Client: What is the target, and where is its site?

Consultant: It is a bacterial glutaminyl-tRNA synthetase, possibly just one domain. The site is a patch of strands and adjoining loops.

Client: The target sequence is: MKKLLFIFLFAIIASCSNSAEKTFITKASCGQCQFGIDSQKGCDLALKIDDKAYFVDGAKIDDFGDAHDKNIGLCNVIRKVSVTGKIENNRFKASAIKIVE

My starting antibody Fv is: VH: EVQLQESGPSLVKPSQTLSLTCSVTGDSITLYRWSWIRKFPGNKLEYMGYISFLGSTYYHPSLKSRISITRDTSKNQYYLQLNSVTTEDTATYYCAREFFDYWGQGTSVTVSS VL: DIVLTQSPATLSVTPGDSVSLSCRASQSVYKNLHWYQQKSHESPRLLIKYATTLASGIPSRFSGSGSGTDFTLSINSVETEDFGMYFCQQDFTLPYTFGGGTKLEIK

The predicted pose of the binder on its target:
């Protein structure tokens, strides 16, 4: 009885988080190099969502080829991506990212 | 092929509401941000605002009290509503997809008595 | 707001000339700067995205360069179809802004 009520309340709390993943098209690049983020040093993968840049968990900038390549490297260029994931703790938690044309 | 087409009145009287529709084919409006841009006489372009893939909106500060951007995902359309228009709102109005690689043909709107 | 200043306002050339159009931003937009062509009674046509990348279907005589605050659109050997208005536009920060344009005209 009491354990079943606790499980039910826990399930309600989990469902109220409403952190369902979404798939959408946006732009990706080095957050520091192209989106002006200065909260950490480096050349790190970021996305723009509603005009705010988020660093990404679930993928690294080097996952998309040589990041320093002048023509395709995400340190140097901004590229269109299809992404699936959600924002959590001011970061984008990616379950999928794919370069699109 | 992605295509955007504006529709609505070409003439609106001062103090009335301008209402425009952008019809989108070839892509789902839930995948992108969608914008309204206008071009004044004299070739000045102004970014008016957007509706995002989640339905959140941005409005240019100069328009924020008069503008509304909405969508109907079942019709794959999004809309501009501009209240209390004056002759200074006379412009060509464009809908455009984020990245501004696809634009509608534009619709000329004159605000006149 | 980021102000984009285009120069010259008008550029008179003959077909076959090579030209450069300038866009200067009032603060850094990094590479978030795009170039458009607009002919009379037409919608804007994207030419160059992200300062240097040629848009799909655009002839290779068009090119872009720059980052930060100073940007250039170059047209190598102008053709008669190239006459019209050229705009730069930034999408680094809201509100997005356009330059005042450069008119490319014959002679």
């Amino acid at each position: 009885m009491k354990k079943l009520l606790f499980i039910f309340l826990f399930a309600i709390i989990a469902s109220c988080s409403n952190s369902a993943e979404k798939t959408f098209i946006t732009k990706a690049s080095c957050g520091q190099c192209q989106f002006g983020i200065d909260s950490q040093k480096g050349c790190d993968l970021a996305l723009k969502i509603d005009d705010k840049a988020y660093f990404v968990d679930g993928a690294k900038i080097d996952d998309f080829g040589d990041a320093h390549d002048k023509n395709i490297g995400l340190c140097n260029v901004i590229r269109k991506v299809s992404v699936t994931g959600k924002i959590e703790n001011n970061r984008f938690k990616a379950s999928a990212i794919k370069i699109v044309e | 092929e992605v295509q955007l087409q504006e529709s609505g009145p070409s003439l609106v009287k001062p103090s009335q509401t301008l209402s425009l529709t952008c019809s989108v084919t070839g892509d789902s409006i839930t995948l992108y941000r969608w914008s309204w841009i206008r071009k004044f006489p004299g070739n000045k372009l102004e970014y008016m605002g957007y509706i995002s893939f989640l339905g959140s909106t941005y409005y240019h500060p100069s328009l924020k009290s008069r503008i509304s951007i909405t969508r109907d995902t079942s019709k794959n359309q999004y809309y501009l509503q501009l209240n209390s228009v004056t002759t200074e709102d006379t412009a060509t109005y464009y809908c455009a997809r984020e990245f501004f690689d696809y634009w509608g043909q534009g619709t000329s709107v004159t605000v006149s008595s | 707001d980021i102000v984009l200043t285009q120069s010259p306002a008008t550029l008179s050339v003959t077909p076959g000339d090579s030209v450069s159009l300038s866009c200067r931003a009032s603060q850094s937009v990094y590479k978030n700067l795009h170039w458009y062509q607009q002919k009379s009674h037409e919608s804007p046509r994207l030419l160059i995205k992200y300062a240097t990348t040629l848009a799909s279907g655009i002839p290779s005589r068009f090119s872009g360069s720059g980052s930060g605050t100073d940007f250039t659109l170059s047209i190598n050997s102008v053709e008669t179809e190239d006459f019209g208005m050229y705009f730069c536009q930034q999408d680094f920060t809201l509100p997005y802004t356009f330059g005042g344009g450069t008119k490319l005209e014959i002679k």

Consultant: H: and L: mark the antibody's heavy and light chains, unprefixed residues are the target's, and numbering is sequential along each chain. The site includes Lys22 to Lys27, Gln32 to Gly36, Lys48 to Asp51, and Lys80. Every structure and binding outcome here is a computed prediction, not a measurement.

Client: How would H: phenylalanine 53 to proline, in CDR-H2, change the interaction?

Consultant: It is predicted to strengthen it. H:Phe53 lies against Phe24 and Ile49. Proline keeps only Phe24, but H:Ser52 gains a hydrogen bond to Asp50 and H:Leu54 reaches Phe24, so proline may shape the loop to suit its neighbours. This becomes the best design so far.

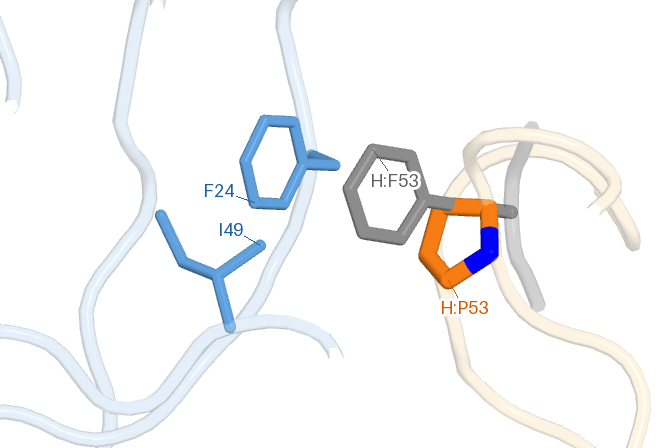
H: phenylalanine 53 to proline near Phe24 and Ile49, with the old side chain gray, the new one orange and target residues blue. Throughout, dashed lines are the polar contacts of just the one model drawn; the text goes by what most predictions agree on, which may be fewer bonds.

Client: Is the candidate with H: phenylalanine 99 to aspartate, in CDR-H3, a stronger or weaker binder?

Consultant: Neither, it is modelled as about on par, and is not kept. The ring rests on Ile25, Thr26, Lys27 and Lys80, whereas aspartate forms a salt bridge with Lys80. The charge pairing may offset the lost packing.

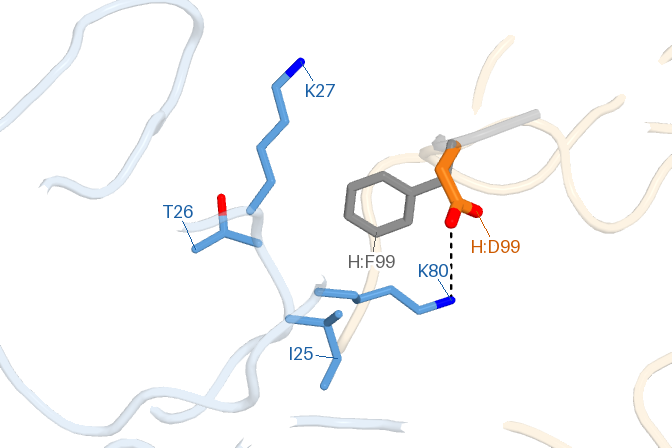
H: phenylalanine 99 to aspartate beside Ile25, Thr26, Lys27 and Lys80.

Client: Would it bind better or worse after L: threonine 93 to histidine and L: tyrosine 96 to arginine, in CDR-L3?

Consultant: Worse, by prediction. L:Thr93 grazes Asp51, while histidine makes no lasting contact. L:Tyr96 packs against Asp51 and hydrogen-bonds to it; arginine substitutes a salt bridge, and H:Tyr50 gains a hydrogen bond there. The ring's fit may matter more than charge, but either edit could be responsible.

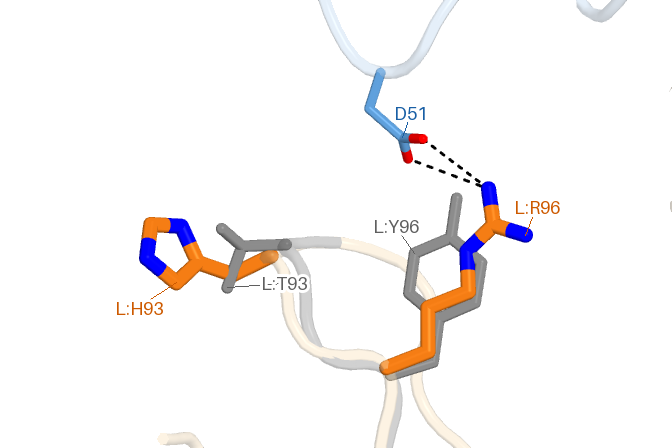
L: threonine 93 to histidine and L: tyrosine 96 to arginine near Asp51.

Client: Do H: leucine 31 to isoleucine, in CDR-H1, and H: phenylalanine 99 to glutamine make it stick better?

Consultant: No, predicted binding is far worse. Beforehand, H:Leu31 hydrogen-bonds to Ile25, backbone to backbone, and H:Phe99 covers the same strand. The candidate cannot be placed reliably, so its contacts are unknown and neither edit can be singled out.

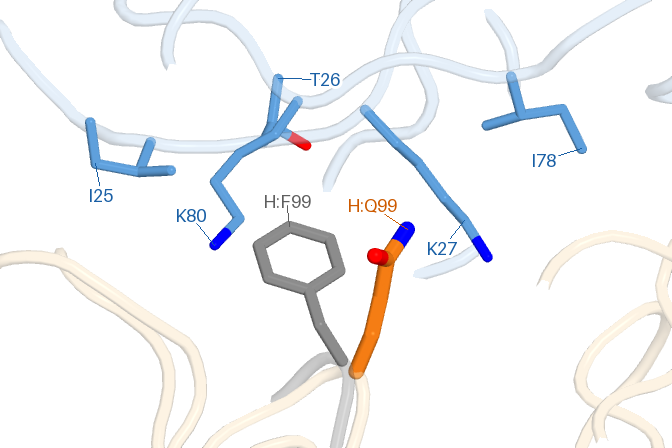
H: phenylalanine 99 to glutamine, overlaid on the earlier design's pose, near Ile25, Lys27 and Lys80.

Client: Is L: phenylalanine 92 to tyrosine, in CDR-L3, bad news for binding?

Consultant: Yes, predicted binding suffers badly. The backbone hydrogen bond to Lys48 survives, but packing against Phe35 and Gly36 disappears. The added hydroxyl may be too bulky or polar for that spot.

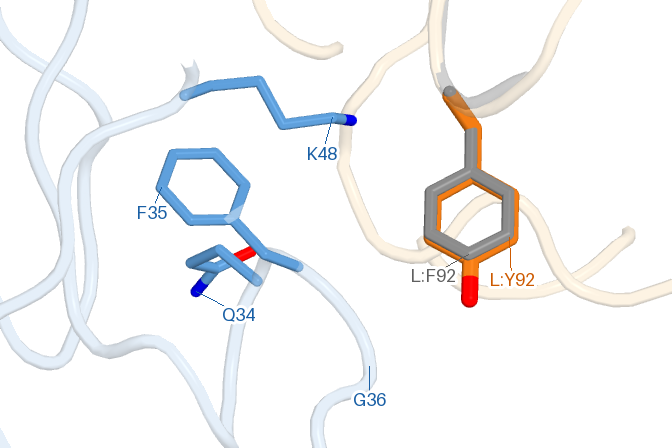
L: phenylalanine 92 to tyrosine among Gln34, Phe35, Gly36 and Lys48.

Client: Would H: leucine 31 to glutamine with H: phenylalanine 99 to leucine raise or lower binding?

Consultant: Lower it sharply, the prediction says. No trustworthy pose shows what becomes of the bond to Ile25 or the ring's packing. Since position 99 tolerates aspartate, I suspect position 31, but that is only an inference.

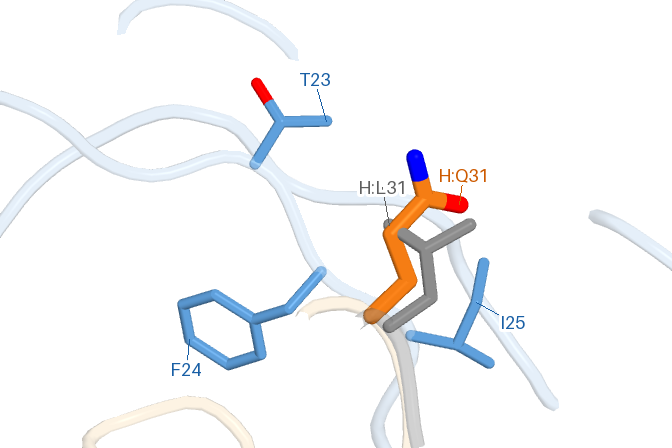
H: leucine 31 to glutamine beside Thr23, Phe24 and Ile25.

Client: How would L: leucine 94 to histidine, in CDR-L3, change the interaction?

Consultant: It is expected to weaken it. Leucine leans on Asp51, and histidine does too while adding a hydrogen bond. Those contacts don't explain the loss, and the first candidate remains the best design so far.

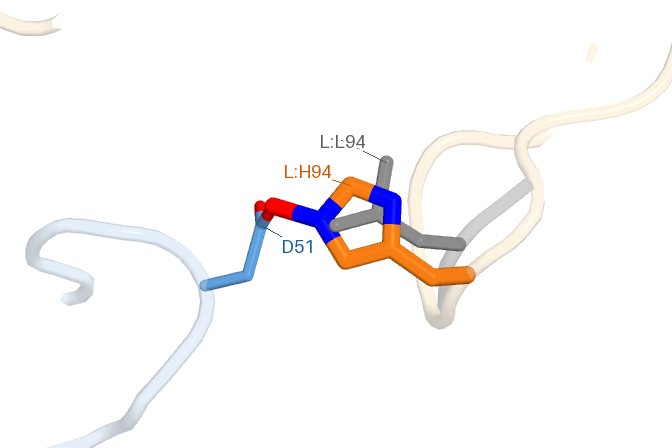
L: leucine 94 to histidine next to Asp51.

Client: Is the candidate with H: threonine 30 to glutamate, in CDR-H1, and L: leucine 94 to threonine stronger or weaker?

Consultant: Stronger, as modelled, and both edits are carried forward. Position 30 makes no lasting contact either way. L:Thr94 keeps the packing on Asp51 and adds hydrogen bonds from both backbone and side chain, although H:Arg33 loses a salt bridge to Asp51. A small hydroxyl side chain may fit this carboxylate better than leucine or histidine, but the credit belongs to the pair.

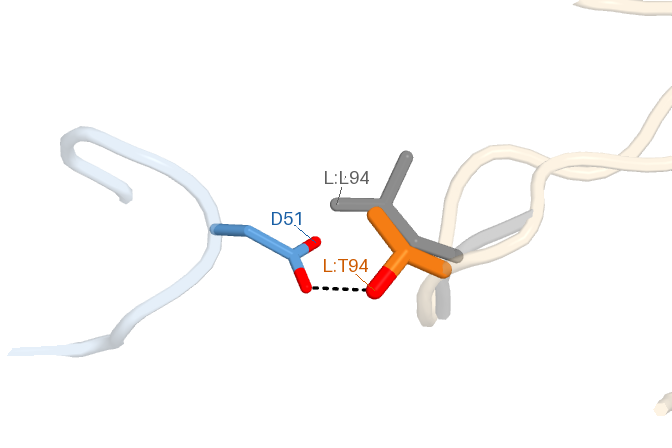
L: leucine 94 to threonine next to Asp51.

Client: Would it bind better or worse after L: valine 29 to isoleucine, in CDR-L1?

Consultant: Neither, predicted binding is similar, so valine stays. Neither side chain holds a contact with the target, which probably leaves the extra carbon little to do.

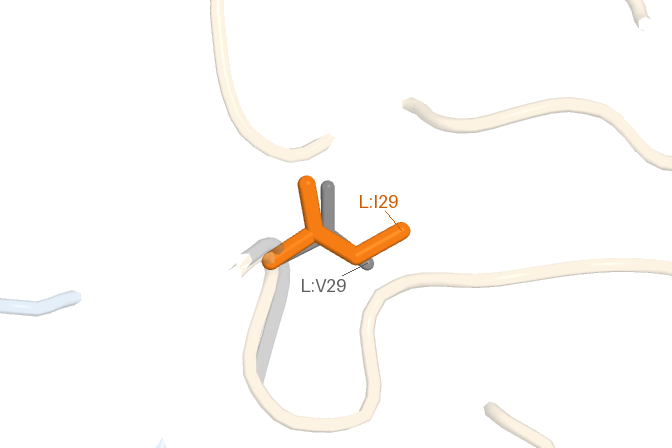
L: valine 29 to isoleucine, with no target residue close enough to draw.

Client: Does H: arginine 33 to glutamate, in CDR-H1, make it stick better?

Consultant: Yes, it improves predicted binding and gives the new best design so far. Arginine by now only brushes Asp50 and Asp51. Glutamate puts a negative charge near Asp50, which would normally repel, so the contacts don't account for the gain.

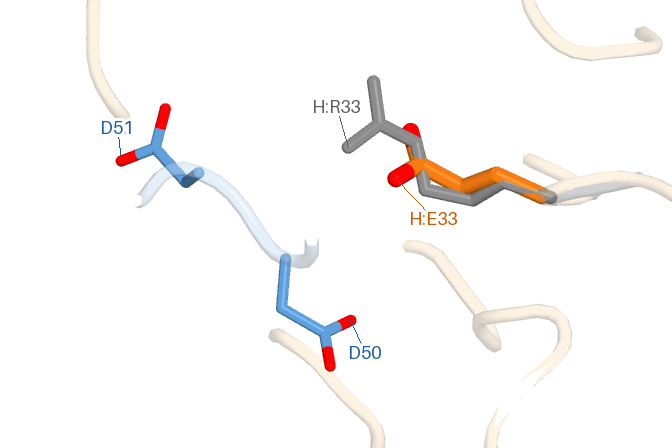
H: arginine 33 to glutamate near Asp50 and Asp51.

Client: Is L: tyrosine 30 to aspartate, in CDR-L1, bad news?

Consultant: Yes, computed binding falls steeply. Tyrosine lies across Cys33, Gln34 and Gly36, while aspartate scarcely reaches Cys33. L:Lys31 also loses its packing on Gln34 and its hydrogen bonds to Gln34 and Asn76. The ring appears to seat this whole loop.

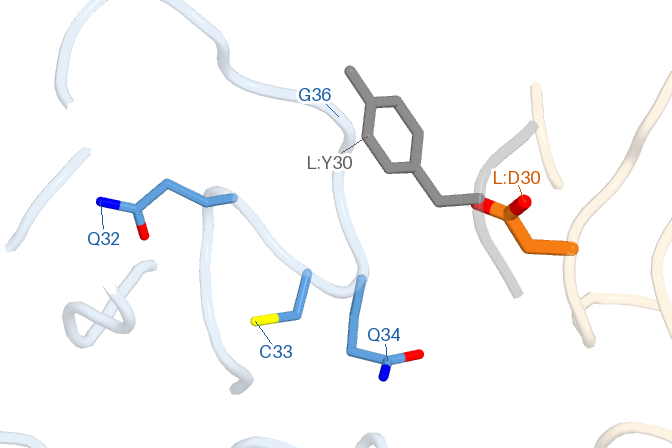
L: tyrosine 30 to aspartate beside Gln32, Cys33, Gln34 and Gly36.

Client: Would H: proline 53 to isoleucine with L: tyrosine 30 to tryptophan raise or lower binding?

Consultant: It is expected to lower it greatly. Isoleucine still meets Phe24 but lacks proline's backbone hydrogen bond to Lys22, and H:Leu54 slips off Phe24. Tryptophan keeps Gln34 and Gly36 but misses Cys33, and L:Lys31 loses its backbone bond to Gln34. Both loops seem disturbed, so the blame can't be divided.

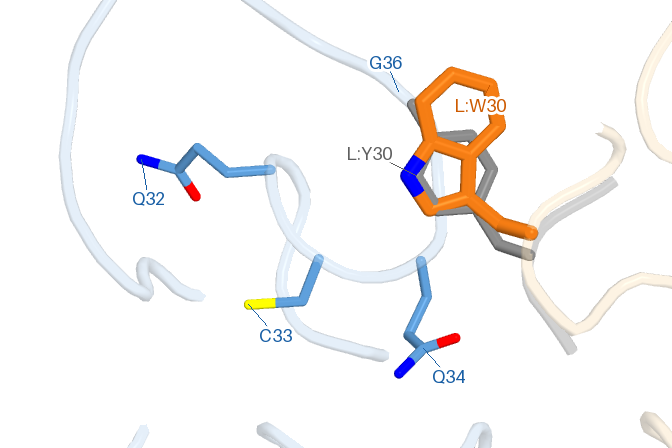
L: tyrosine 30 to tryptophan beside Gln32, Cys33, Gln34 and Gly36.

Client: How would H: glutamate 98 to aspartate, in CDR-H3, change the interaction?

Consultant: It likely wouldn't change predicted binding, so glutamate stays. Glutamate skims Ile25 and Thr26, whereas aspartate forms a salt bridge with Lys27. That lysine already pairs with L:Asp91, so another partner may add little.

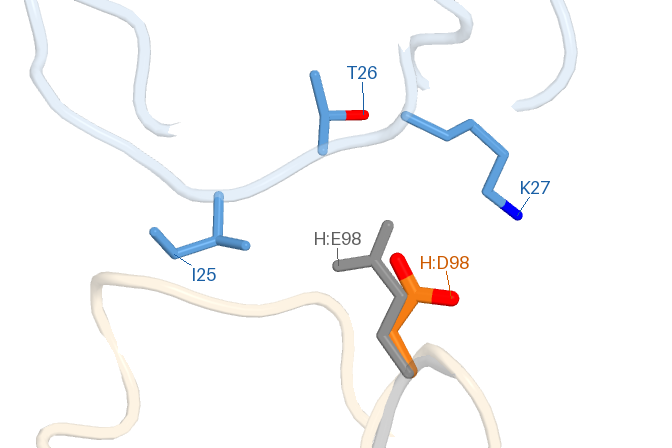
H: glutamate 98 to aspartate near Ile25, Thr26 and Lys27.

Client: Is the candidate with H: tyrosine 50 to leucine, in CDR-H2, stronger or weaker?

Consultant: Weaker, by prediction. Tyrosine packs against Asp50 and hydrogen-bonds to its backbone. Leucine, shorter and without a hydroxyl, does neither, and L:Tyr96 loses its hydrogen bond to Asp51. The two tyrosines may work together on this acidic loop.

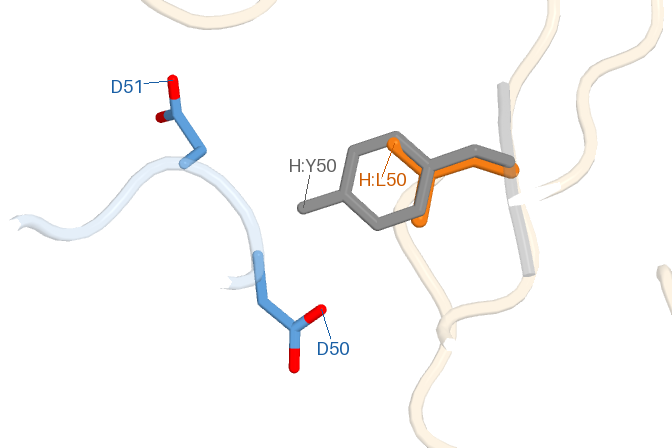
H: tyrosine 50 to leucine near Asp50 and Asp51.

Client: Would it bind better or worse after H: proline 53 to aspartate?

Consultant: Far worse, apparently, with no dependable pose predicted. Proline packs on Phe24 and bonds to Lys22 through its backbone. Aspartate may remove a useful loop constraint while placing charge against a hydrophobic ring.

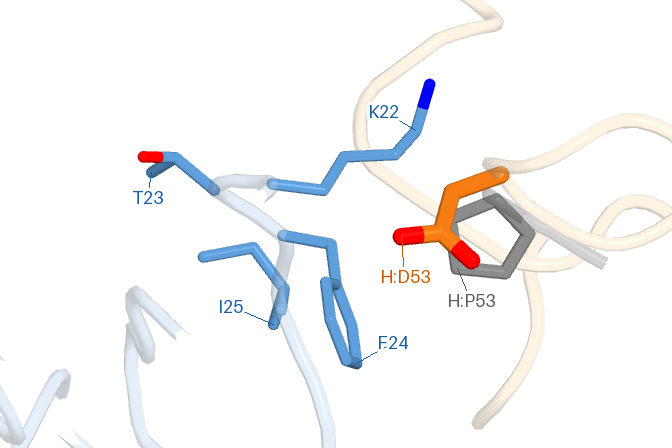
H: proline 53 to aspartate, overlaid on the earlier design's pose, near Lys22, Thr23, Phe24 and Ile25.

Client: Do H: leucine 31 to alanine and H: serine 52 to glutamate, in CDR-H2, make it stick better?

Consultant: No, modelled binding is much worse, and the pose is too uncertain to read. The original residues hydrogen-bond to Ile25 and Asp50, respectively. Glutamate could repel Asp50, though position 33 shows that such reasoning can fail, and alanine could equally be the cause.

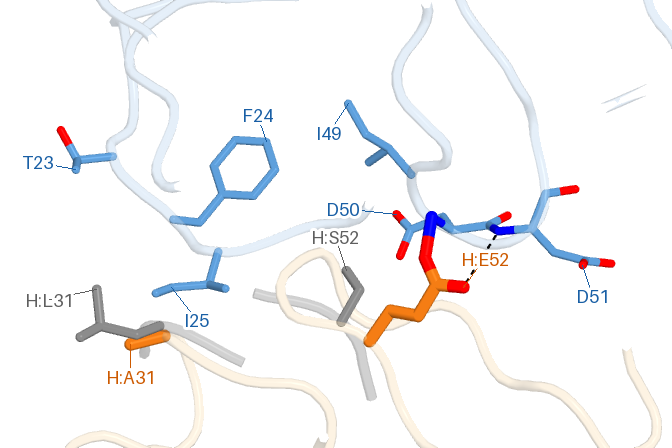
H: leucine 31 to alanine and H: serine 52 to glutamate near Phe24, Ile25, Asp50 and Asp51.

Client: Which design is best overall?

Consultant: The one combining H: phenylalanine 53 to proline, H: threonine 30 to glutamate, H: arginine 33 to glutamate and L: leucine 94 to threonine. It is predicted to bind far better than the start, with a confidently modelled interface.

Its sequence is: VH: EVQLQESGPSLVKPSQTLSLTCSVTGDSIELYEWSWIRKFPGNKLEYMGYISPLGSTYYHPSLKSRISITRDTSKNQYYLQLNSVTTEDTATYYCAREFFDYWGQGTSVTVSS VL: DIVLTQSPATLSVTPGDSVSLSCRASQSVYKNLHWYQQKSHESPRLLIKYATTLASGIPSRFSGSGSGTDFTLSINSVETEDFGMYFCQQDFTTPYTFGGGTKLEIK

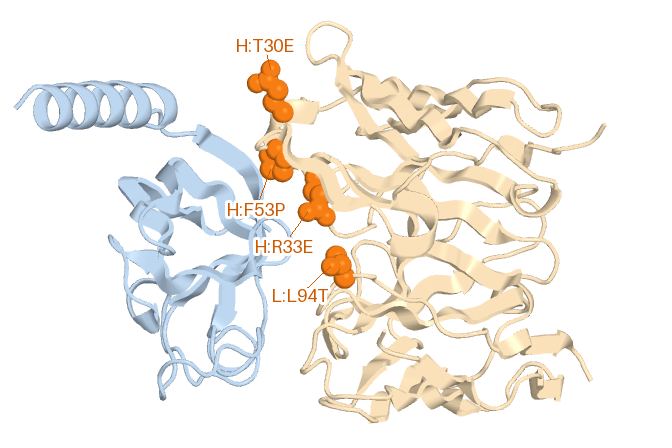
The final complex, target pale blue and binder pale orange, with side chains that differ from the start as orange spheres.

Client: What does this target want from a binder?

Consultant: The predictions favor closely fitting rings on the Cys33 to Gly36 loop, namely L:Tyr30 and L:Phe92. At Phe24 they favor compact, nonpolar H:Pro53, with H:Leu54 alongside. Around Asp50 and Asp51 they favor uncharged hydroxyl side chains: H:Tyr50, H:Ser52, L:Thr94 and L:Tyr96, though the last three are only tested in paired edits. Glutamate beats arginine at H:33, for unclear reasons.

Keep H:Leu31 against Ile25, since every candidate replacing it fares badly, albeit always with a second edit. H:99 accepts phenylalanine or aspartate. Avoid aspartate at H:53 or L:30, tyrosine at L:92, histidine at L:94 and leucine at H:50. Nor should you count on extra salt bridges: those introduced at Lys27, Lys80 and Asp51 bring no net predicted gain.